Designing a minibinder for a FeoA-like protein

The target is a ferrous iron transporter FeoA-like domain-containing protein from Bacteroidota.

Target sequence: MLRLSELIQGQKGMIRKIEDGPFAVQLMEMGFIIDKPVQVDHIAPFGDPIAVQIAGYVLSIRKADAAHVWVEL

Starting binder: MKKEDMKKILKLMLKVKKEGLPNDKIKEVIETLEANGDKTMQAKMIIQNLEVAVESENIGDKYFIHGAAIDMLKEMIAN

In silico complex, binder last:
């Protein structure tokens, strides 16, 4: 499994785990749910934040927060 | 969120974009959304995108992220 923050533009993964942390509940409320897909849509020029497709929408998140989401390609 | 409120917020977001995305004006949009009290996934995602836009130092990133928030609100109004 990879951290969501380790994916490059265009990669799609299935969410397998969300680590406990300051934003875990907020991420779940924004559609980060176990066994749901996430795809990296865009990575900002300096590598942070990243834009992901989740729950049918584009959401920007910091790599530090994305690092707590584990995905299987 | 009422459709009337969504349209008001969209107009504000478009005005802020025309003004070059100054941080104090993006924060005004966030405060307006928070005051509305909509707790749906989409409302939370719009606020998240706006918060990231405020924190972005790159103007291209700010336009992209703010644009994603605009697109979400347009979709909410259309449905």
């Amino acid at each position: 499994m990879l951290r969501l923050s380790e994916l490059i533009q265009g990669q799609k993964g299935m969410i397998r785990k969300i680590e406990d942390g300051p934003f875990a509940v907020q991420l779940m409320e924004m559609g980060f749910i176990i066994d749901k897909p996430v795809q990296v849509d865009h990575i900002a020029p300096f590598g942070d934040p990243i834009a992901v497709q989740i729950a049918g929408y584009v959401l920007s998140i910091r790599k530090a927060d994305a690092a707590h989401v584990w995905v299987e390609l | 969120m009422k459709k009337e409120d969504m349209k008001k917020i969209l107009k504000l977001m478009l005005k802020v974009k025309k003004e070059g995305l100054p941080n104090d004006k993006i924060k005004e949009v966030i405060e307006t959304l928070e005051a509305n009290g909509d707790k749906t996934m989409q409302a939370k995602m719009i606020i998240q995108n706006l918060e990231v836009a405020v924190e972005s130092e790159n103007i291209g990133d700010k336009y992209f992220i703010h644009g994603a928030a605009i697109d979400m609100l347009k979709e909410m109004i259309a449905n």

All structures and binding effects here are predictions, and experiments might show something different.

What does E75D do to the starting binder, whose Glu75 only grazes the target's Tyr57? Predicted binding is weaker. Asp75 rests against Tyr57 and hydrogen-bonds to it, so the contacts do not explain the loss. The start remains the parent, meaning the best design so far, on which each step builds.

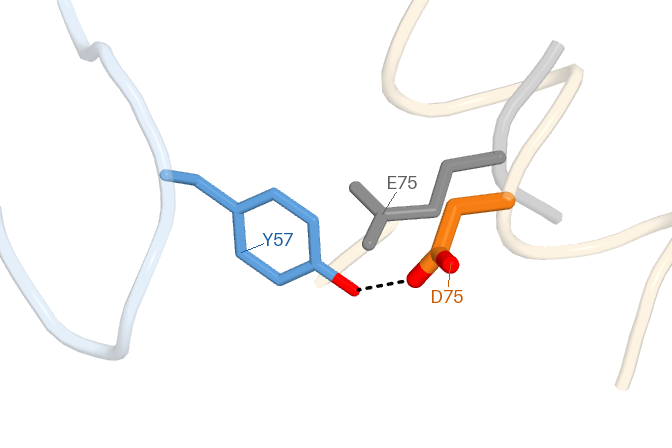
E75D beside target Tyr57, with the old side chain gray, the new one orange and the target blue. These views use one predicted model apiece and draw its polar contacts as dashes; some don't hold up in repeat predictions, and the text doesn't count them.

Binder Gln42 touches target Tyr57, Met45 lies against target Met30, Tyr57 and Leu59, and Glu55 forms a salt bridge with target Arg62. How do Q42L, M45F and E55Y fare together? They rank far worse. The variant cannot be placed reliably on the target. Crowding by the new Phe45 or loss of the charge pair could be responsible.

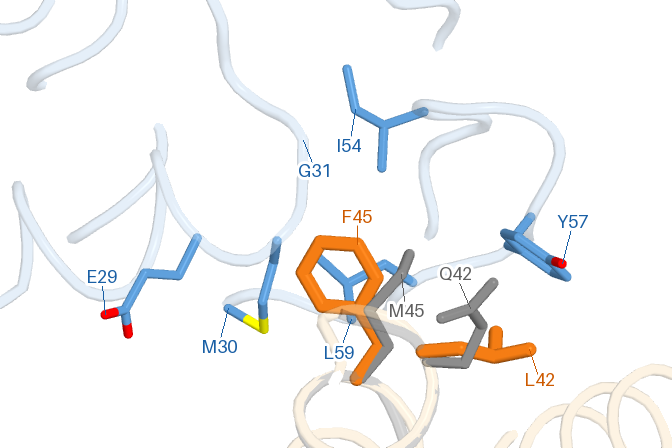
M45F and Q42L laid onto the parent's pose, near target Met30, Tyr57 and Leu59.

What if F64W enlarges the binder ring that meets target His42, Ala51 and Val58? The modelled interaction gets stronger, and this becomes the parent. Trp64 keeps His42 and Ala51 but leaves Val58, while binder Asn49 gains a hydrogen bond to target Ser60. The broader ring may seat the binder more snugly.

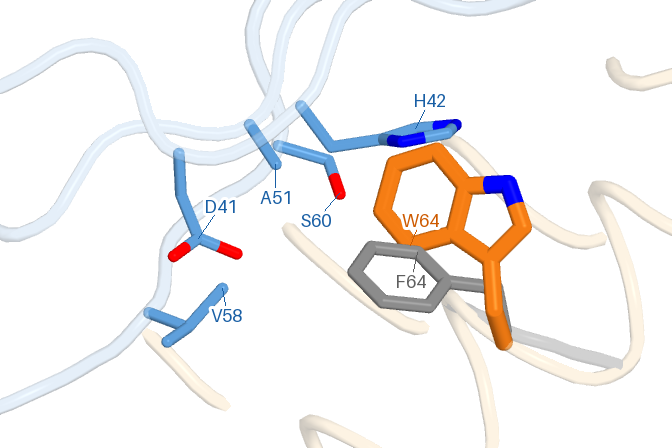
F64W among target His42, Ala51, Val58 and Ser60.

Binder Met72 leans on target Tyr57. What follows from M72I? It comes out ahead in the prediction and is carried forward. Ile72 still meets Tyr57, and binder Met45, Trp64 and Glu75 now press on target Ile54, Ser60 and Tyr57, respectively. A compact, less flexible side chain perhaps lets the surrounding surfaces close up.

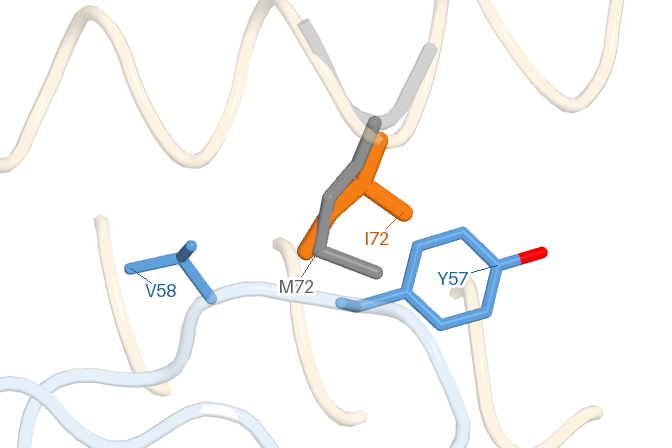
M72I beside target Tyr57 and Val58.

Binder Gln48 and Asn49 hydrogen-bond to the target's backbone, both at Ser60 and the latter also at Val58, while binder Asp61 skims target Ala44, Pro45 and Pro49. What happens with Q48K, N49T and D61A? Predicted binding is much weaker, and no dependable bound structure emerges. Disrupted backbone hydrogen bonds are a plausible cause, though this step isolates no mutation.

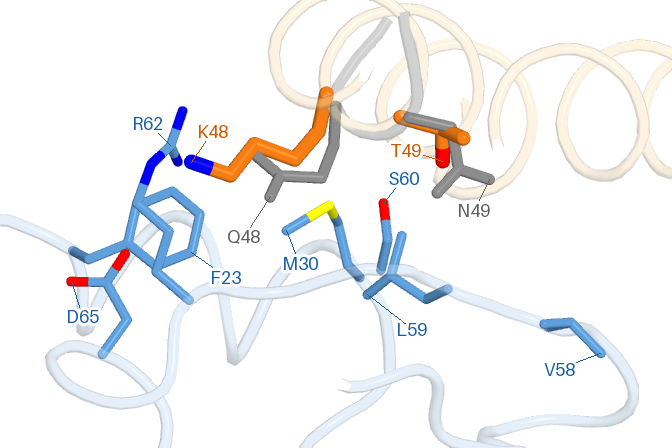
Q48K and N49T laid onto the parent's pose, near target Val58, Leu59 and Ser60.

Binder Met41 nestles among target Met30, Ala55 and Tyr57. How does M41H compare? It falls far behind in the prediction. His41 retains only Met30, and binder Met45 loses target Ile54. A shorter, polar ring probably suits this greasy patch poorly.

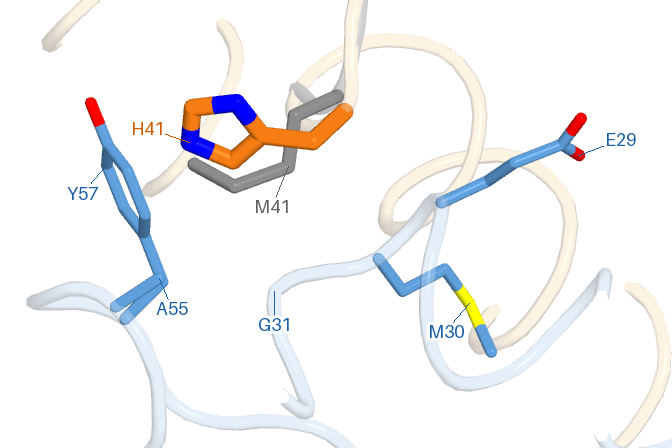
M41H near target Met30, Ala55 and Tyr57.

And M41F, which puts a nonpolar ring where methionine meets those same residues? This too ranks far worse. Phe41 reaches Met30, Ala55 and Tyr57, so the contacts alone offer no explanation. Since both rings fare badly, the site may need methionine's slim, flexible shape.

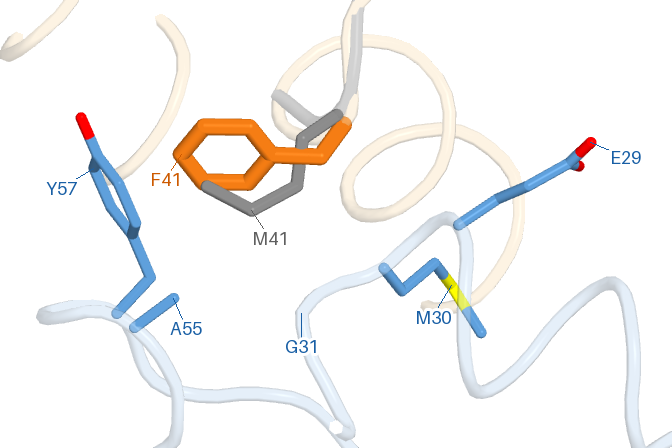
M41F near target Met30, Ala55 and Tyr57.

The parent's Glu75 now lies against target Tyr57. Does reversing its charge with E75R matter? The ranking hardly moves, and the parent stays. Arg75 keeps Tyr57 and hydrogen-bonds to the backbone of target Gly56, a gain perhaps offset by the cost of immobilizing a long side chain.

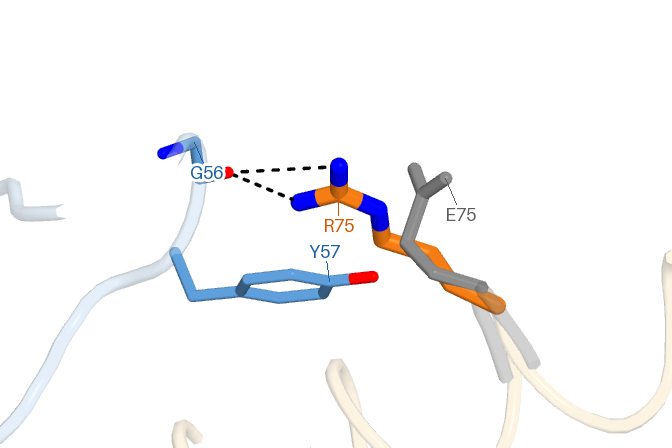
E75R beside target Gly56 and Tyr57.

What does W64Y do where the binder's tryptophan touches target His42, Ala51 and Ser60? Predicted binding is about the same, so tryptophan is retained. Tyr64 holds His42 and Ala51 and hydrogen-bonds to target Asp41. Binder Lys44 gains target Met30, while binder Met45 loses target Ile54, and these exchanges may cancel.

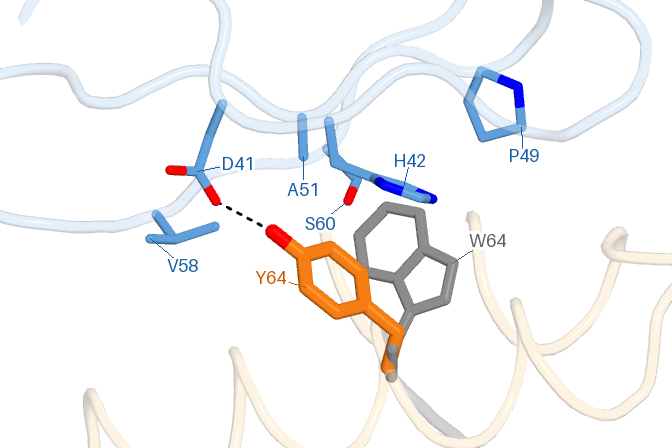
W64Y among target Asp41, His42 and Ala51.

The parent's Gln42 both touches and hydrogen-bonds to target Tyr57. What comes of Q42R? It ranks level with the parent and is not adopted. Arg42 keeps the contact without the hydrogen bond, suggesting that this bond contributes little.

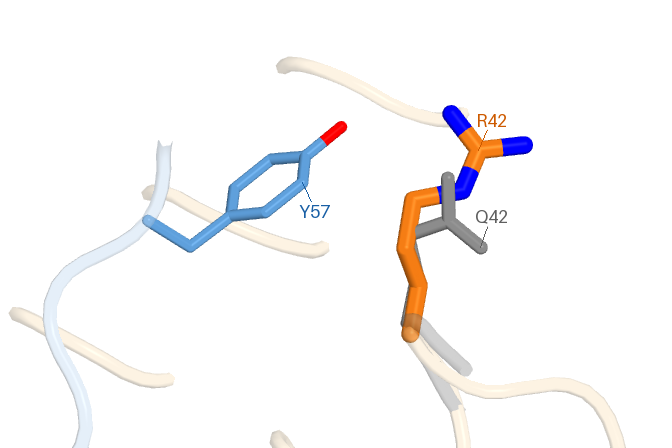
Q42R beside target Tyr57.

Suppose M41F, Q42S and A68F arrive together, replacing binder Met41 and Gln42 beside target Tyr57 and binder Ala68 against target Val58. What then? The set is predicted to diminish binding sharply, and the binder's placement is uncertain. M41F was very costly alone and could suffice, leaving the other mutations' effects unknown.

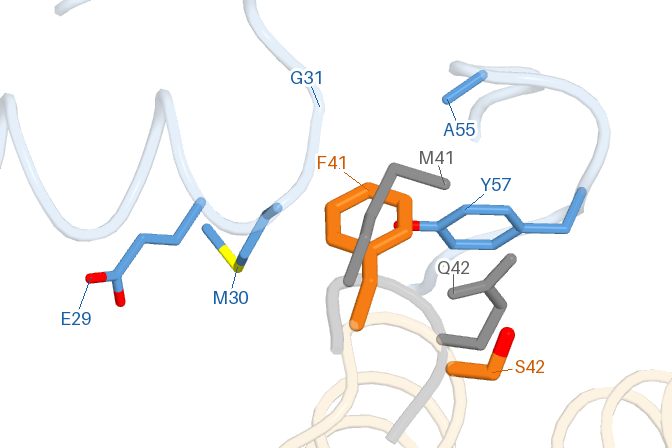
M41F and Q42S near target Met30, Ala55 and Tyr57.

Binder Met45 sits among target Met30, Ile54, Tyr57 and Leu59, while binder Glu51 brushes target Arg62 and Ala68 meets target Val58. How does the combination M45G, E51D and A68I do? The modelled interaction gets much weaker. Asp51 and Ile68 keep their predecessors' contacts, but Gly45 scarcely reaches the target. Binder Gln42 loses Tyr57, and binder Gln48 and Asn49 lose their hydrogen bonds to the target backbone at Ser60 and Val58, respectively. New contacts with target Gly31 and Pro49 do not compensate. Glycine probably leaves a cavity and loosens the helix, although the bulkier Ile68 could share the blame.

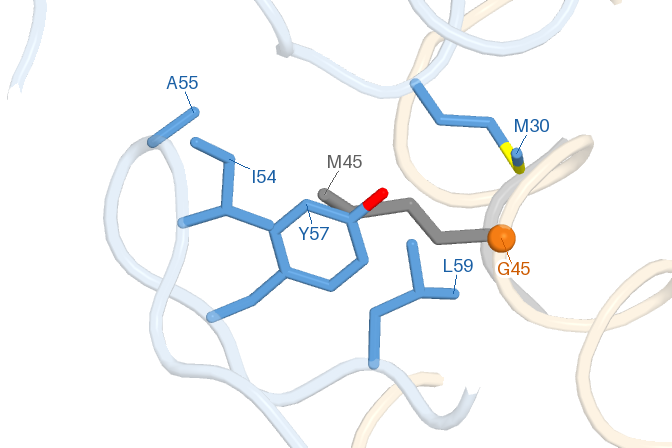
M45G amid target Met30, Ile54, Tyr57 and Leu59.

What about M41R, M45S and E55I, which replace both binder methionines on target Met30 and Tyr57, along with the glutamate paired with target Arg62? The variant ranks far worse. It has no trustworthy bound arrangement, plausibly because polar side chains now face a hydrophobic patch and isoleucine cannot form the salt bridge.

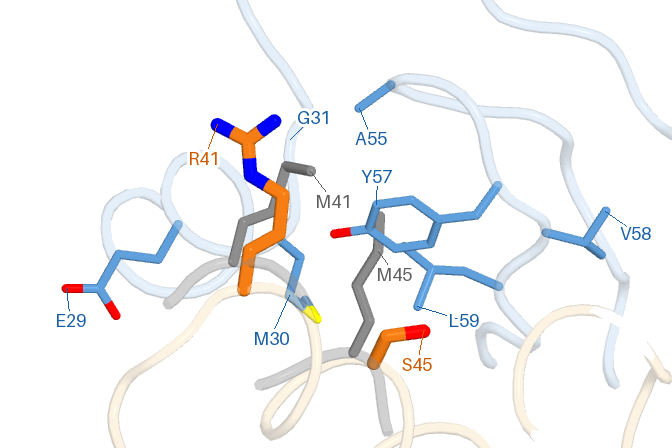
M41R and M45S near target Met30, Tyr57 and Leu59.

Binder Gly60 has no lasting target contact, Asp61 only skims target Ala44, Pro45 and Pro49, and Glu75 rests on target Tyr57. Where do G60D, D61V and E75D lead? Together they are predicted to boost binding, and all three enter the parent. Asp60 stays clear of the target, Val61 settles on Ala44 and Pro49, and Asp75 adds a hydrogen bond to Tyr57. Binder Lys44 gains target Met30, and binder Trp64 trades target Ser60 for Ala44. Valine's fit against nonpolar loop residues is an appealing explanation, especially as E75D alone ranked worse earlier, but its share is not isolated.

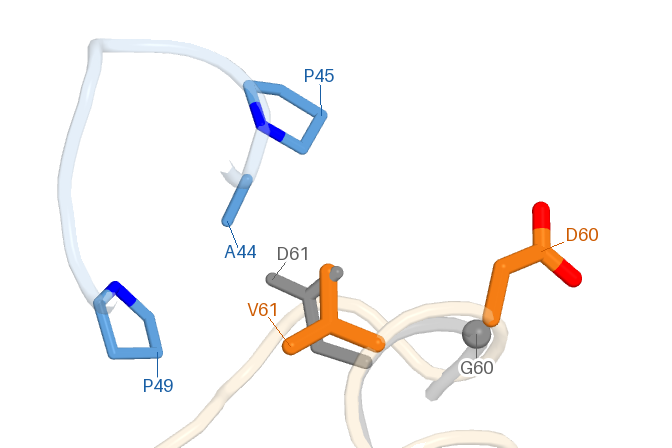
D61V and G60D with target Ala44, Pro45 and Pro49.

Binder Gln42 and Ile72 touch target Tyr57, and binder Asn49 hydrogen-bonds to target Val58 and Ser60. What is the effect of Q42H, N49S and I72L? The variant comes out far behind in the prediction, with no reliable binding geometry. Serine may be too short to bridge the strand as asparagine does, though the other mutations may also matter.

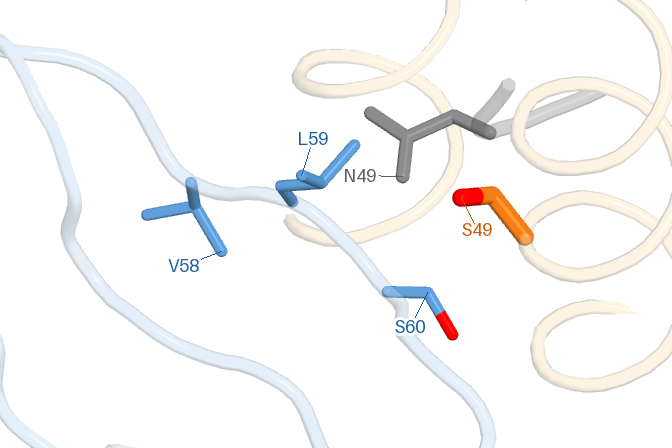
N49S beside target Val58, Leu59 and Ser60.

How does V61T fare, adding a hydroxyl where the binder's valine meets target Ala44 and Pro49? The modelled interaction is essentially unchanged, and valine stays. Thr61 keeps only Pro49, so a similarly shaped, uncharged side chain seems sufficient.

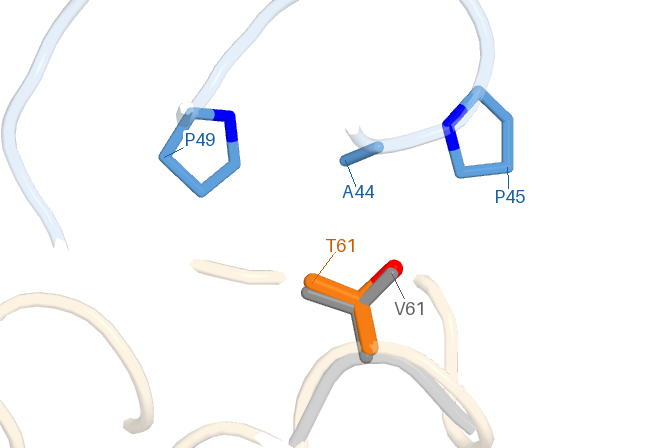
V61T beside target Ala44, Pro45 and Pro49.

Binder Thr32 and Thr40 make no persistent target contact, and binder Asn58 just brushes target Pro45. What do T32I, T40S and N58Y bring? Predicted binding holds steady, and the parent is kept. Ile32 and Ser40 remain off the interface, while Tyr58 lies against target Pro45 and Phe46. Extra contact at this edge apparently adds little.

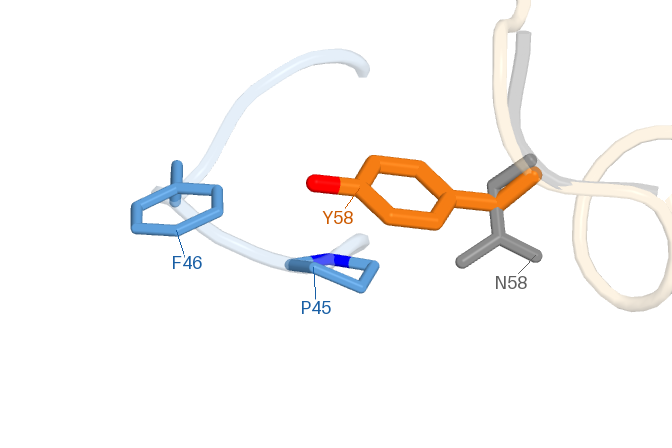
N58Y beside target Pro45 and Phe46.

The best design overall carries G60D, D61V, F64W, M72I and E75D. It ranks far better than the start, and its interface is predicted with confidence.

Final binder: MKKEDMKKILKLMLKVKKEGLPNDKIKEVIETLEANGDKTMQAKMIIQNLEVAVESENIDVKYWIHGAAIDILKDMIAN

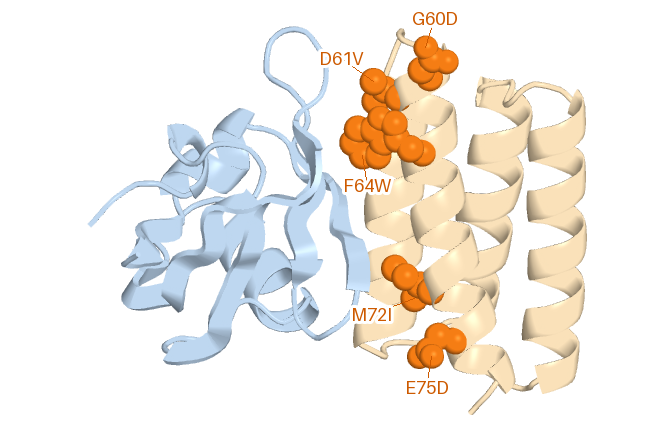
The final complex, with the target pale blue, the binder pale orange and side chains that differ from the start as orange spheres.

Against this target, the predictions favor flexible, nonpolar methionines at binder positions 41 and 45, covering the patch around target Met30 and Tyr57. Along the same helix, the best designs keep Gln48 and Asn49 hydrogen-bonded to the target's Val58 to Ser60 strand, and Glu55 paired with target Arg62, although these were only changed in combinations.

On the binder's next helix, the predictions favor tryptophan or tyrosine at 64 against target His42 and Ala51, isoleucine at 72 against target Tyr57, and probably valine or threonine at 61 near target Pro49. Binder positions 42 and 75 tolerate arginine, and an added hydrogen bond at 75 is no guarantee of improvement. The changes to avoid are rings at 41 and, on the less direct evidence of combined mutations, replacing Met45 or shortening Asn49.